Researcher: An aspartate held between two nanobody arginines marks this site on the glutathione-dependent formaldehyde-activating enzyme family protein from Pseudomonadota.

The target is: MSDTHFEGGCLCGAVRYRATSAPLRGVICHCGLCRRHSGAPALAFVHFPADAFAWLASPPSWYRSSEYAERGFCGVCGSTIGMRESVLADRVQVCIGSLDEPERVGIDDHVWTGSQLPWFEVADALPRFSRSSTAVPSKA

The starting nanobody is: QLQLVESGGGLVQAGGSLRLSCTASGSPVRAGWFRQGPGKEREFVAYIVLDFGRTYYADSVKGRFTISRDNAKNTLYLQMNSLKSEDTAVYYCAARESYYSSKLVWGKGTRVTVSS

Predicted starting complex, target first:
Amino acid sequence: MSDTHFEGGCLCGAVRYRATSAPLRGVICHCGLCRRHSGAPALAFVHFPADAFAWLASPPSWYRSSEYAERGFCGVCGSTIGMRESVLADRVQVCIGSLDEPERVGIDDHVWTGSQLPWFEVADALPRFSRSSTAVPSKA
Amino acid sequence: QLQLVESGGGLVQAGGSLRLSCTASGSPVRAGWFRQGPGKEREFVAYIVLDFGRTYYADSVKGRFTISRDNAKNTLYLQMNSLKSEDTAVYYCAARESYYSSKLVWGKGTRVTVSS
């Protein structure tokens, strides 16, 4: 049986979580909002099914960054924790860097590469989407 | 070792259809198709998250191409409809063996030529 148990949290321990499923998707987002929220050149997320995910301690604080998205962080230490989107209610998105063992998840694709910093190159042949890979409720 | 064998390439007229197959010798977690046209860089076409069935498509093929799988035959398909001359390329099957590695394993490719 492959290990499908994952845990993670913030720097200070106030936010903790557990997932008990294989990852749905690993993704590097190159958009400007992810850069500003994290302070990093890009932000890597892993998705887990919502029905296989639990906050073990305090959930993160949420900042509504748009009509469709909230960005999660620890209200005590400021750690970037994740994101949730109203159109993706069937999953929870956490930052790969918040996992206790981040090396246990890989990347499937890149989104928002149209906003990718020109000096930030990732050496892989994975799929690239110039914008979101999911439908946006506004016209495409 | 994961091995991928593509088939189904050939010559087809514009507006026609073609179905590509990719048979795997292992149990990948993700599988998909890339293509490389004359004088172009290899580009993403479609992929499927095999354990959950989610599919993703490049904008240039949405609505015309459909990726699917047959788990019993360990085979990935690409149904290509409404083909255009711009779809002329060598089509490669690619797959990931595990959740913790981003490395792609590649097939040898199958050539598709769309004549106008």
């Amino acid at each position: 049986m492959s290990d499908t148990h994952f845990e993670g949290g913030c720097l200070c321990g106030a936010v903790r979580y557990r997932a008990t499923s294989a990852p749905l998707r690993g993704v590097i987002c190159h958009c400007g909002l992810c850069r500003r929220h994290s302070g990093a050149p890009a932000l890597a997320f892993v998705h887990f099914p919502a029905d296989a995910f639990a906050w073990l301690a305090s959930p993160p604080s949420w900042y509504r960054s748009s009509e469709y998205a909230e960005r999660g962080f620890c209200g005590v230490c400021g750690s970037t924790i994740g994101m949730r989107e109203s159109v993706l209610a069937d999953r929870v998105q956490v930052c790969i860097g918040s996992l206790d063992e981040p090396e246990r998840v890989g990347i499937d694709d890149h989104v928002w590469t149209g906003s990718q910093l020109p000096w930030f190159e990732v050496a892989d042949a994975l799929p690239r989407f110039s914008r979101s890979s999911t439908a946006v409720p506004s016209k495409a | 070792q994961l091995q991928l064998v593509e088939s189904g390439g050939g010559l087809v007229q514009a507006g026609g259809s073609l179905r590509l197959s990719c048979t795997a010798s292992g149990s990948p977690v993700r599988a998909g198709w890339f293509r490389q046209g004359p004088g172009k860089e290899r580009e993403f076409v479609a992929y499927i998250v095999l354990d959950f069935g989610r599919t993703y498509y490049a904008d240039s093929v949405k609505g015309r191409f459909t990726i699917s799988r047959d788990n019993a035959k360990n085979t990935l398909y690409l149904q290509m409809n409404s083909l255009k001359s711009e779809d002329t390329a060598v089509y490669y099957c690619a797959a990931r063996e595990s959740y913790y590695s981003s490395k792609l394993v590649w097939g040898k490719g199958t050539r598709v030529t769309v004549s106008s």

Modeller: That is target Asp108, paired with binder Arg30 and Arg96, numbering sequentially rather than by an antibody scheme. All structures and binding outcomes here are computed, not measured.

Researcher: How would you describe the impact of Arg30Lys + Arg96Gln on binding?

Modeller: Strongly negative, the prediction says. Besides pairing with target Asp108, the arginines hydrogen-bond to the target backbone at Pro23 and Ile107, respectively. The variant has no reliable placement, perhaps because lysine has less reach and glutamine lacks charge.

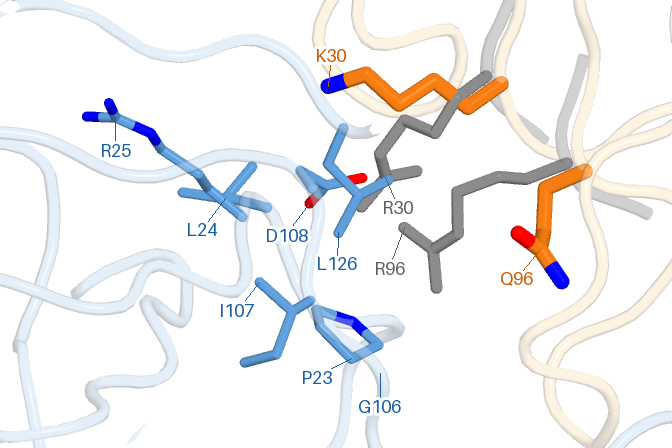
Arg30Lys + Arg96Gln overlaid on the earlier pose, with old side chains gray, new ones orange and target residues, including Pro23 and Asp108, blue. Here and below, any dashes link polar atoms that lie close in one sampled model; some don't hold up in repeat predictions, and the text doesn't count them.

Researcher: For Tyr47Arg + Ser102Tyr, which way does binding move?

Modeller: Sharply downward, as modelled. Binder Tyr47 hydrogen-bonds to target Asp109 and rests against Pro127, while binder Ser102 bonds to target Ile107's backbone. With the variant's position uncertain, neither mutation can be singled out.

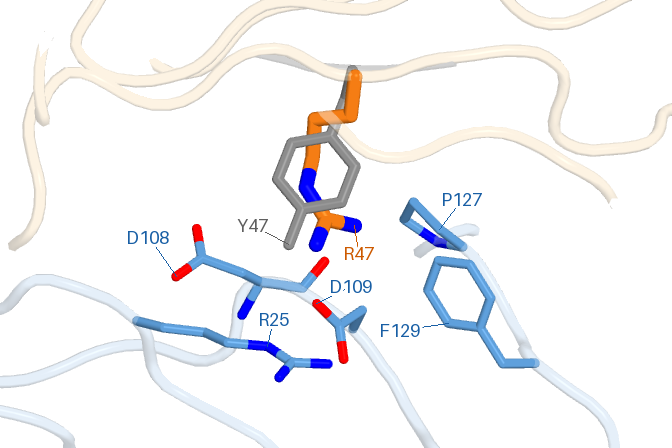
Tyr47Arg overlaid on the earlier pose, near target Asp109 and Pro127.

Researcher: How do you rate Ser101Thr?

Modeller: Neutral in the prediction, so it is not kept. Either side chain only grazes target Gly106, presumably leaving the extra methyl little to do.

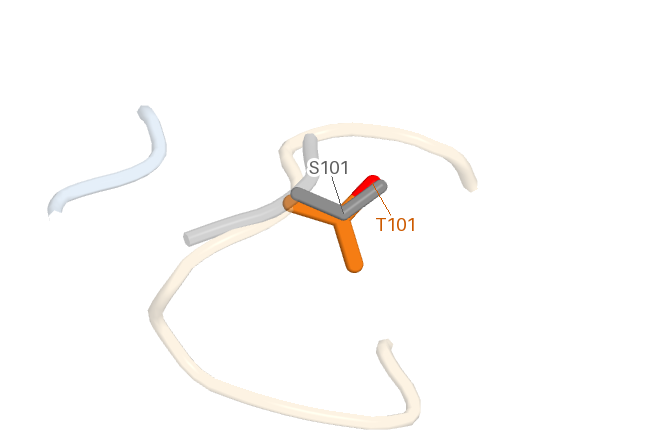
Ser101Thr, with no target residue near enough to draw.

Researcher: Which way does Tyr47Asn shift affinity?

Modeller: Downward; predicted affinity drops steeply, and no dependable pose emerges. Asparagine is probably too short to replace both the ring's packing on target Pro127 and the bond to Asp109.

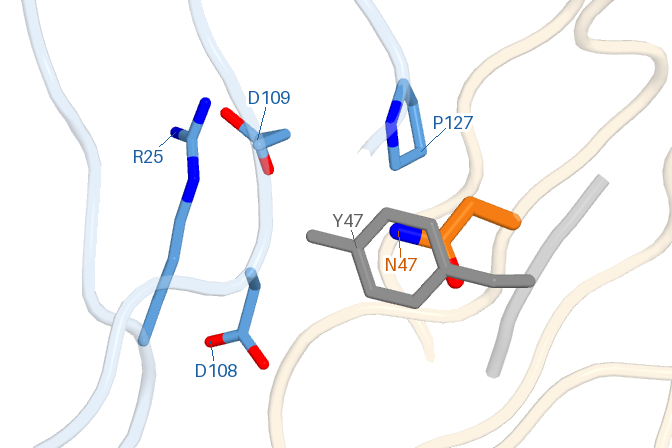
Tyr47Asn beside target Asp108, Asp109 and Pro127.

Researcher: Suppose Asp51Trp is introduced. What happens?

Modeller: Binding is expected to weaken greatly. Binder Asp51 merely brushes target Ala22, so lost contacts don't explain it. Tryptophan might crowd or reshape the loop, but the variant's structure is too uncertain to tell.

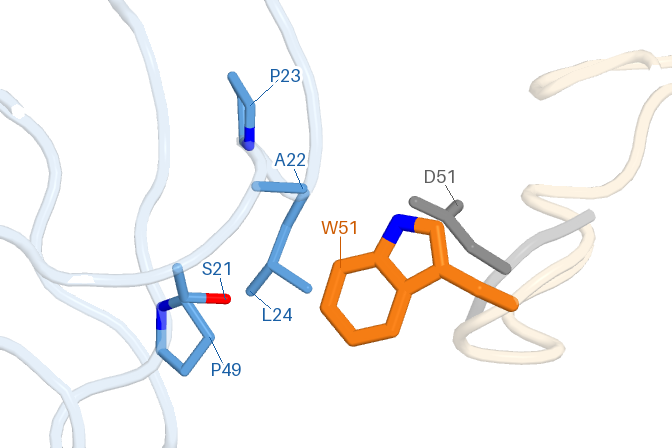
Asp51Trp near target Ala22 and Leu24.

Researcher: Is Ser101Gln + Ser102Gly likely to strengthen binding?

Modeller: No, it is predicted to weaken it considerably, with no clear docking. Glycine removes binder Ser102's hydroxyl and adds flexibility, which may cost the bond to target Ile107, though glutamine could also contribute.

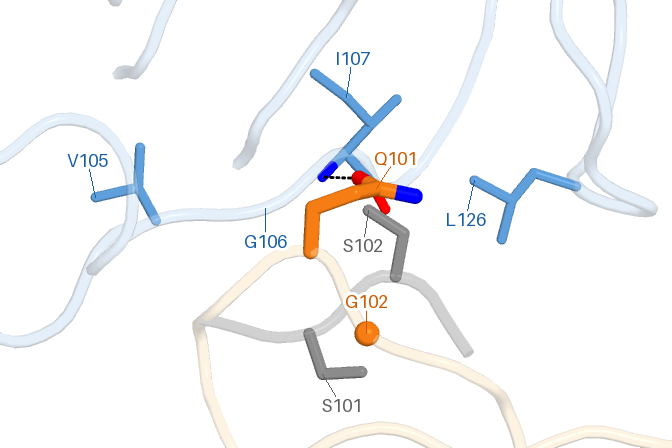
Ser101Gln + Ser102Gly near target Gly106 and Ile107.

Researcher: What is the impact of Tyr47His + Tyr99Arg?

Modeller: Negative, by prediction, and the pose is unresolved. Binder Tyr47's contacts are at stake again, along with binder Tyr99's packing against target Ala22 and Pro23. The more polar replacements may cover those surfaces poorly.

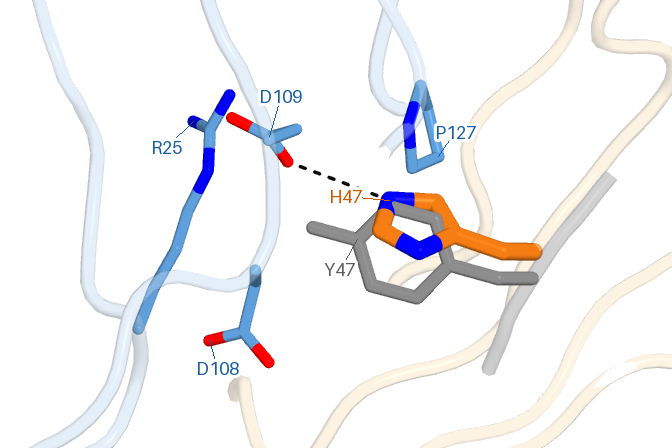
Tyr47His beside target Asp109 and Pro127.

Researcher: For Phe52Tyr + Arg96Lys, what is the direction of any change?

Modeller: Upward: modelled binding improves, making this the best design so far. Binder Tyr52 keeps the packing on target Ala22 and Leu24, reaches Pro49 and hydrogen-bonds to Ala22's backbone. Binder Lys96 preserves the links to target Ile107 and Asp108. The new hydroxyl plausibly helps, but the mutations are not separated here.

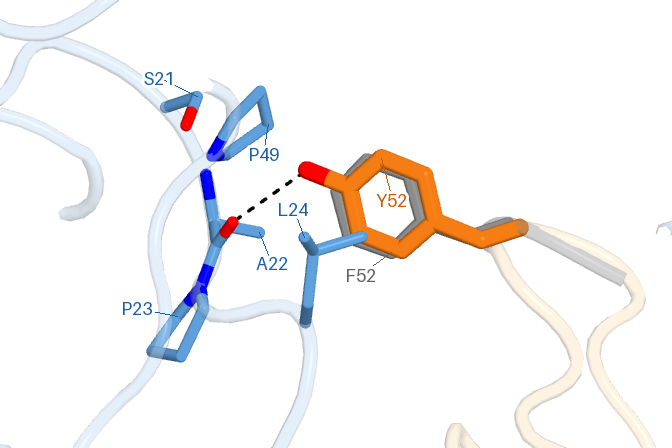
Phe52Tyr among target Ala22, Leu24 and Pro49.

Researcher: On that design, how does Tyr52Val + Ser101Gly rate?

Modeller: Very harmful, as computed. Valine loses target Ala22 and Pro49 and hardly reaches Leu24. Binder Gly101 gains a backbone hydrogen bond with target Ile107, apparently too little compensation.

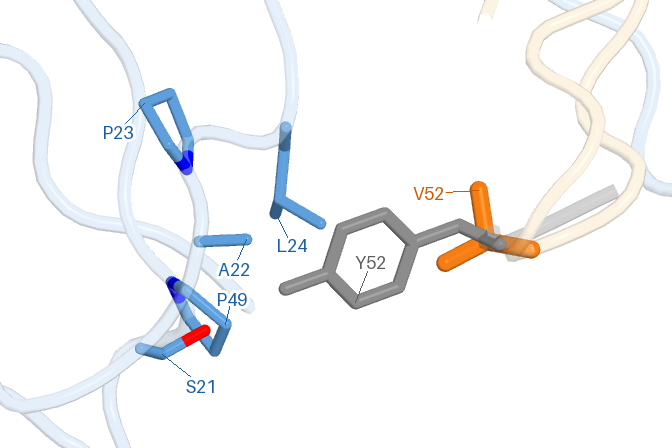
Tyr52Val near target Ala22, Leu24 and Pro49.

Researcher: Where does Val49Asn + Tyr52Phe move affinity?

Modeller: In neither direction; predicted affinity is about level, and the variant is set aside. Binder Asn49 gains a hydrogen bond to target Leu24's backbone, while phenylalanine gives up target Ala22 and Pro49. These effects may cancel.

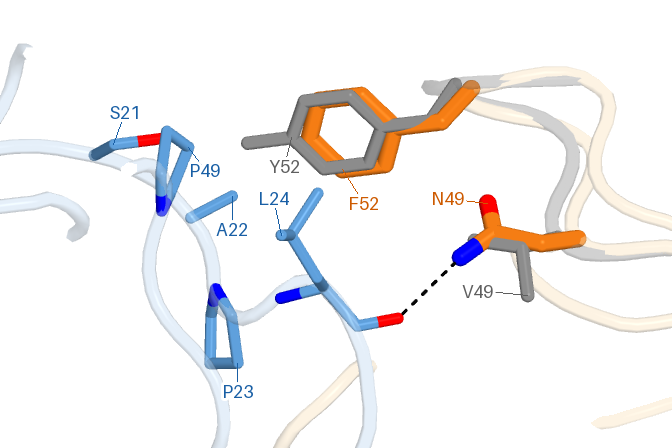
Val49Asn + Tyr52Phe near target Ala22 and Leu24.

Researcher: What would Arg30Ala + Tyr56Thr do?

Modeller: It is expected to weaken binding severely, leaving no trustworthy pose. Alanine cannot form a salt bridge with target Asp108, and threonine probably cannot span target Arg25 and Phe129 as the ring does.

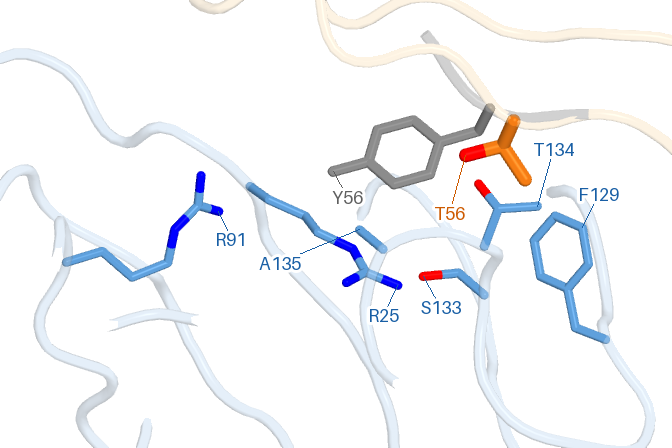
Tyr56Thr near target Arg25 and Phe129.

Researcher: Is Val49Asn + Tyr100Arg likely to strengthen binding?

Modeller: Yes, by prediction, and it becomes the best design so far. Asparagine again bonds to target Leu24's backbone, now with binder Tyr52 retained. Arginine loses the tyrosine's contact with target Val105 but forms a salt bridge with Asp3, still lying against target Arg104 despite their like charges. Either mutation, or both, may supply the gain.

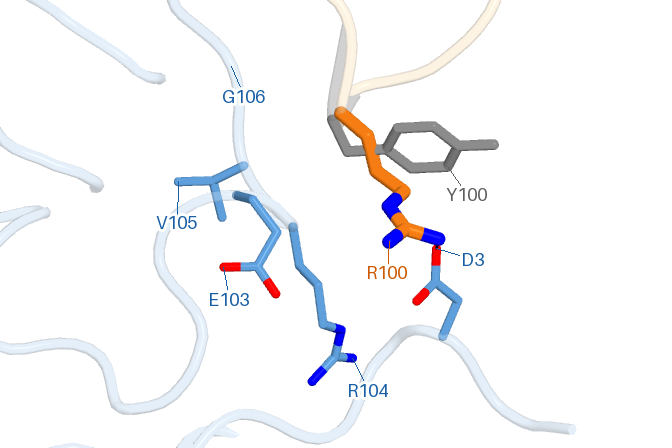
Tyr100Arg near target Asp3, Arg104 and Val105.

Researcher: How would you describe the effect of Tyr52Phe + Tyr56Ile?

Modeller: Strongly negative in the model. Phenylalanine keeps only target Leu24, and isoleucine trades target Arg25 and Ala135 for Phe129. Binder Tyr47 also loses target Asp109, and binder Phe34 loses target Leu126, suggesting a disturbance that spreads across the interface.

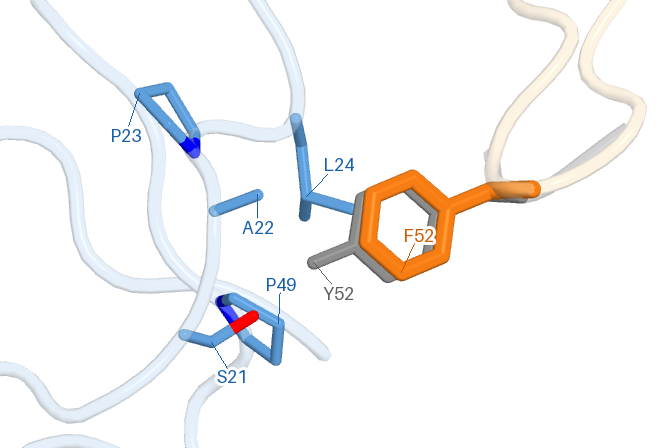
Tyr52Phe beside target Ala22, Leu24 and Pro49.

Researcher: For Asn49Lys + Lys96Met, which way does binding go?

Modeller: Far downward, as predicted, with no settled placement. Methionine removes a positive partner of target Asp108, and the longer lysine may miss asparagine's bond to target Leu24.

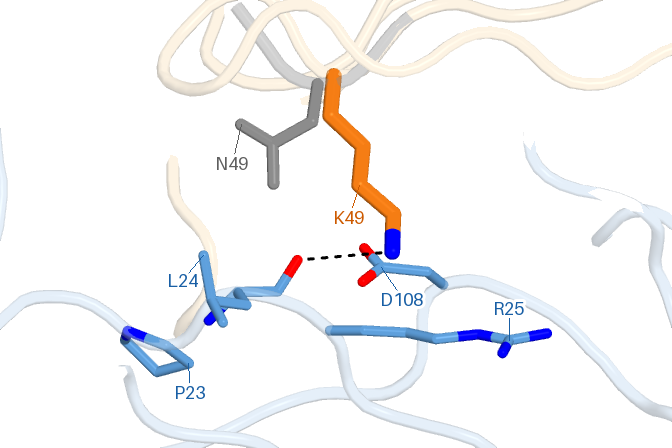
Asn49Lys near target Leu24, Arg25 and Asp108.

Researcher: How do you rate Arg30Gln + Ser102Phe?

Modeller: Very harmful to predicted binding, and the geometry is uncertain. Glutamine offers target Asp108 no charge, while phenylalanine puts bulk where serine bonds to target Ile107. Both could matter.

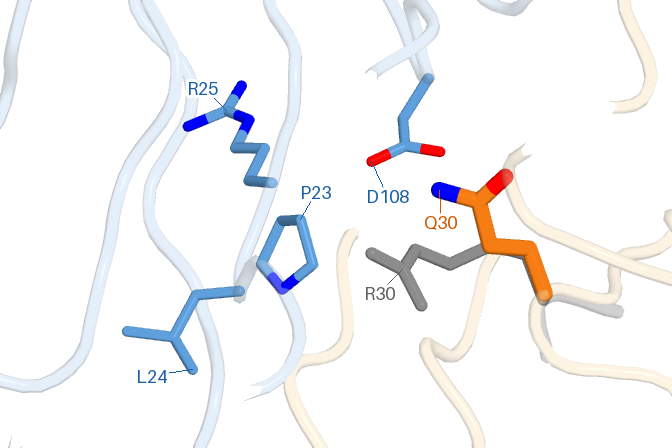
Arg30Gln overlaid on the earlier pose, near target Pro23 and Asp108.

Researcher: Which way does Arg54Lys + Leu104Thr shift affinity?

Modeller: Downward; computed affinity falls a long way. Lysine keeps arginine's contacts, including the salt bridge to target Asp90. Threonine largely loses leucine's packing on target Ala125 and Leu126, and binder Tyr56 loses target Ala135. Lost nonpolar contact seems the likelier cause.

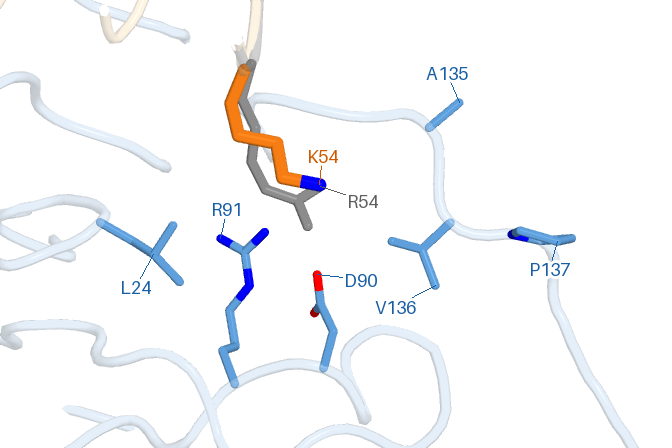
Arg54Lys near target Leu24, Asp90 and Arg91.

Researcher: Suppose Tyr52Leu + Thr55Ser goes in. What follows?

Modeller: Little predicted change, so it is not adopted. Leucine lies against target Leu24 and Arg25, giving up Ala22 and Pro49. Serine keeps the backbone pairing with target Val136 and adds bonds to Ser138. Elsewhere, bonds to target Pro23 and Asp90 go, while binder Tyr56 gains packing, so gains may offset losses.

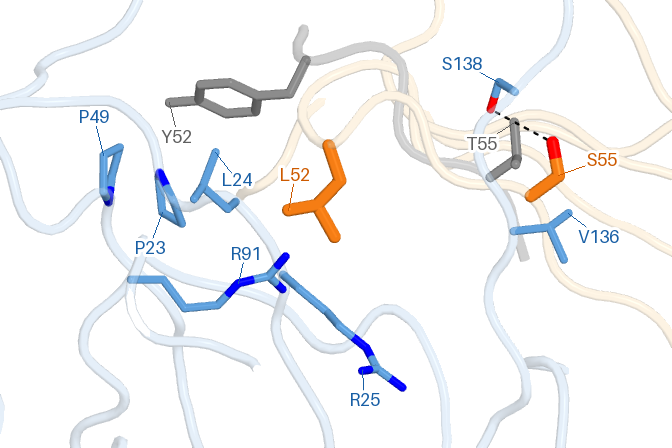
Tyr52Leu + Thr55Ser near target Leu24, Val136 and Ser138.

Researcher: Is Arg54Leu likely to strengthen binding?

Modeller: Yes, the prediction improves, making this the best design so far. Arginine touches target Leu24 and pairs with Asp90, but sits near the positive Arg91. Leucine instead rests on target Ala135. Relieved repulsion and new packing probably outweigh the lost salt bridge.

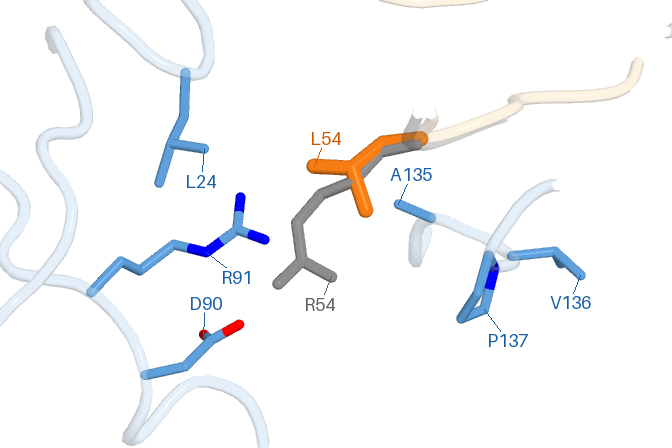
Arg54Leu near target Asp90, Arg91 and Ala135.

Researcher: Which design is best overall?

Modeller: The one carrying Val49Asn + Phe52Tyr + Arg54Leu + Arg96Lys + Tyr100Arg, with a confidently modelled interface and much better predicted binding than the start.

Its sequence is: QLQLVESGGGLVQAGGSLRLSCTASGSPVRAGWFRQGPGKEREFVAYINLDYGLTYYADSVKGRFTISRDNAKNTLYLQMNSLKSEDTAVYYCAAKESYRSSKLVWGKGTRVTVSS

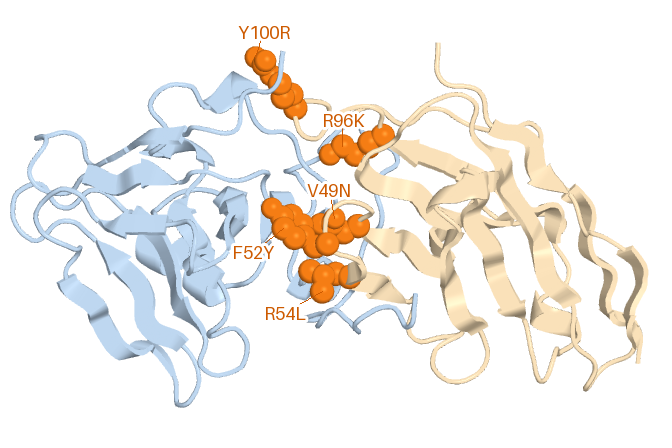
The final complex, with the target pale blue, the binder pale orange and the mutated side chains as orange spheres.

Researcher: What does this target want from a binder?

Modeller: The predictions favor positive side chains at binder positions 30 and 96 around target Asp108: arginine at 30, and lysine or arginine at 96. They favor hydrogen bonds to exposed target backbone from binder Asn49, Tyr52, Thr55 and Ser102, and binder Tyr47 bridging target Asp109 and Pro127. Binder Phe34, Phe44 and Leu104 cover the largely nonpolar target stretch from Ala125 to Phe129, with binder Tyr56 and Tyr99 adding aromatic packing elsewhere. Near target Arg91, binder position 54 does better with leucine than arginine. Binder Arg100 is less certain, since its salt bridge is absent from the final model.

They disfavor shortening binder Tyr47 to asparagine and putting tryptophan at 51. On the weaker evidence of paired mutations, they also disfavor neutralizing binder positions 30 or 96, shrinking 56 or 104, placing valine at 52, and replacing Ser102 with glycine or a bulky ring.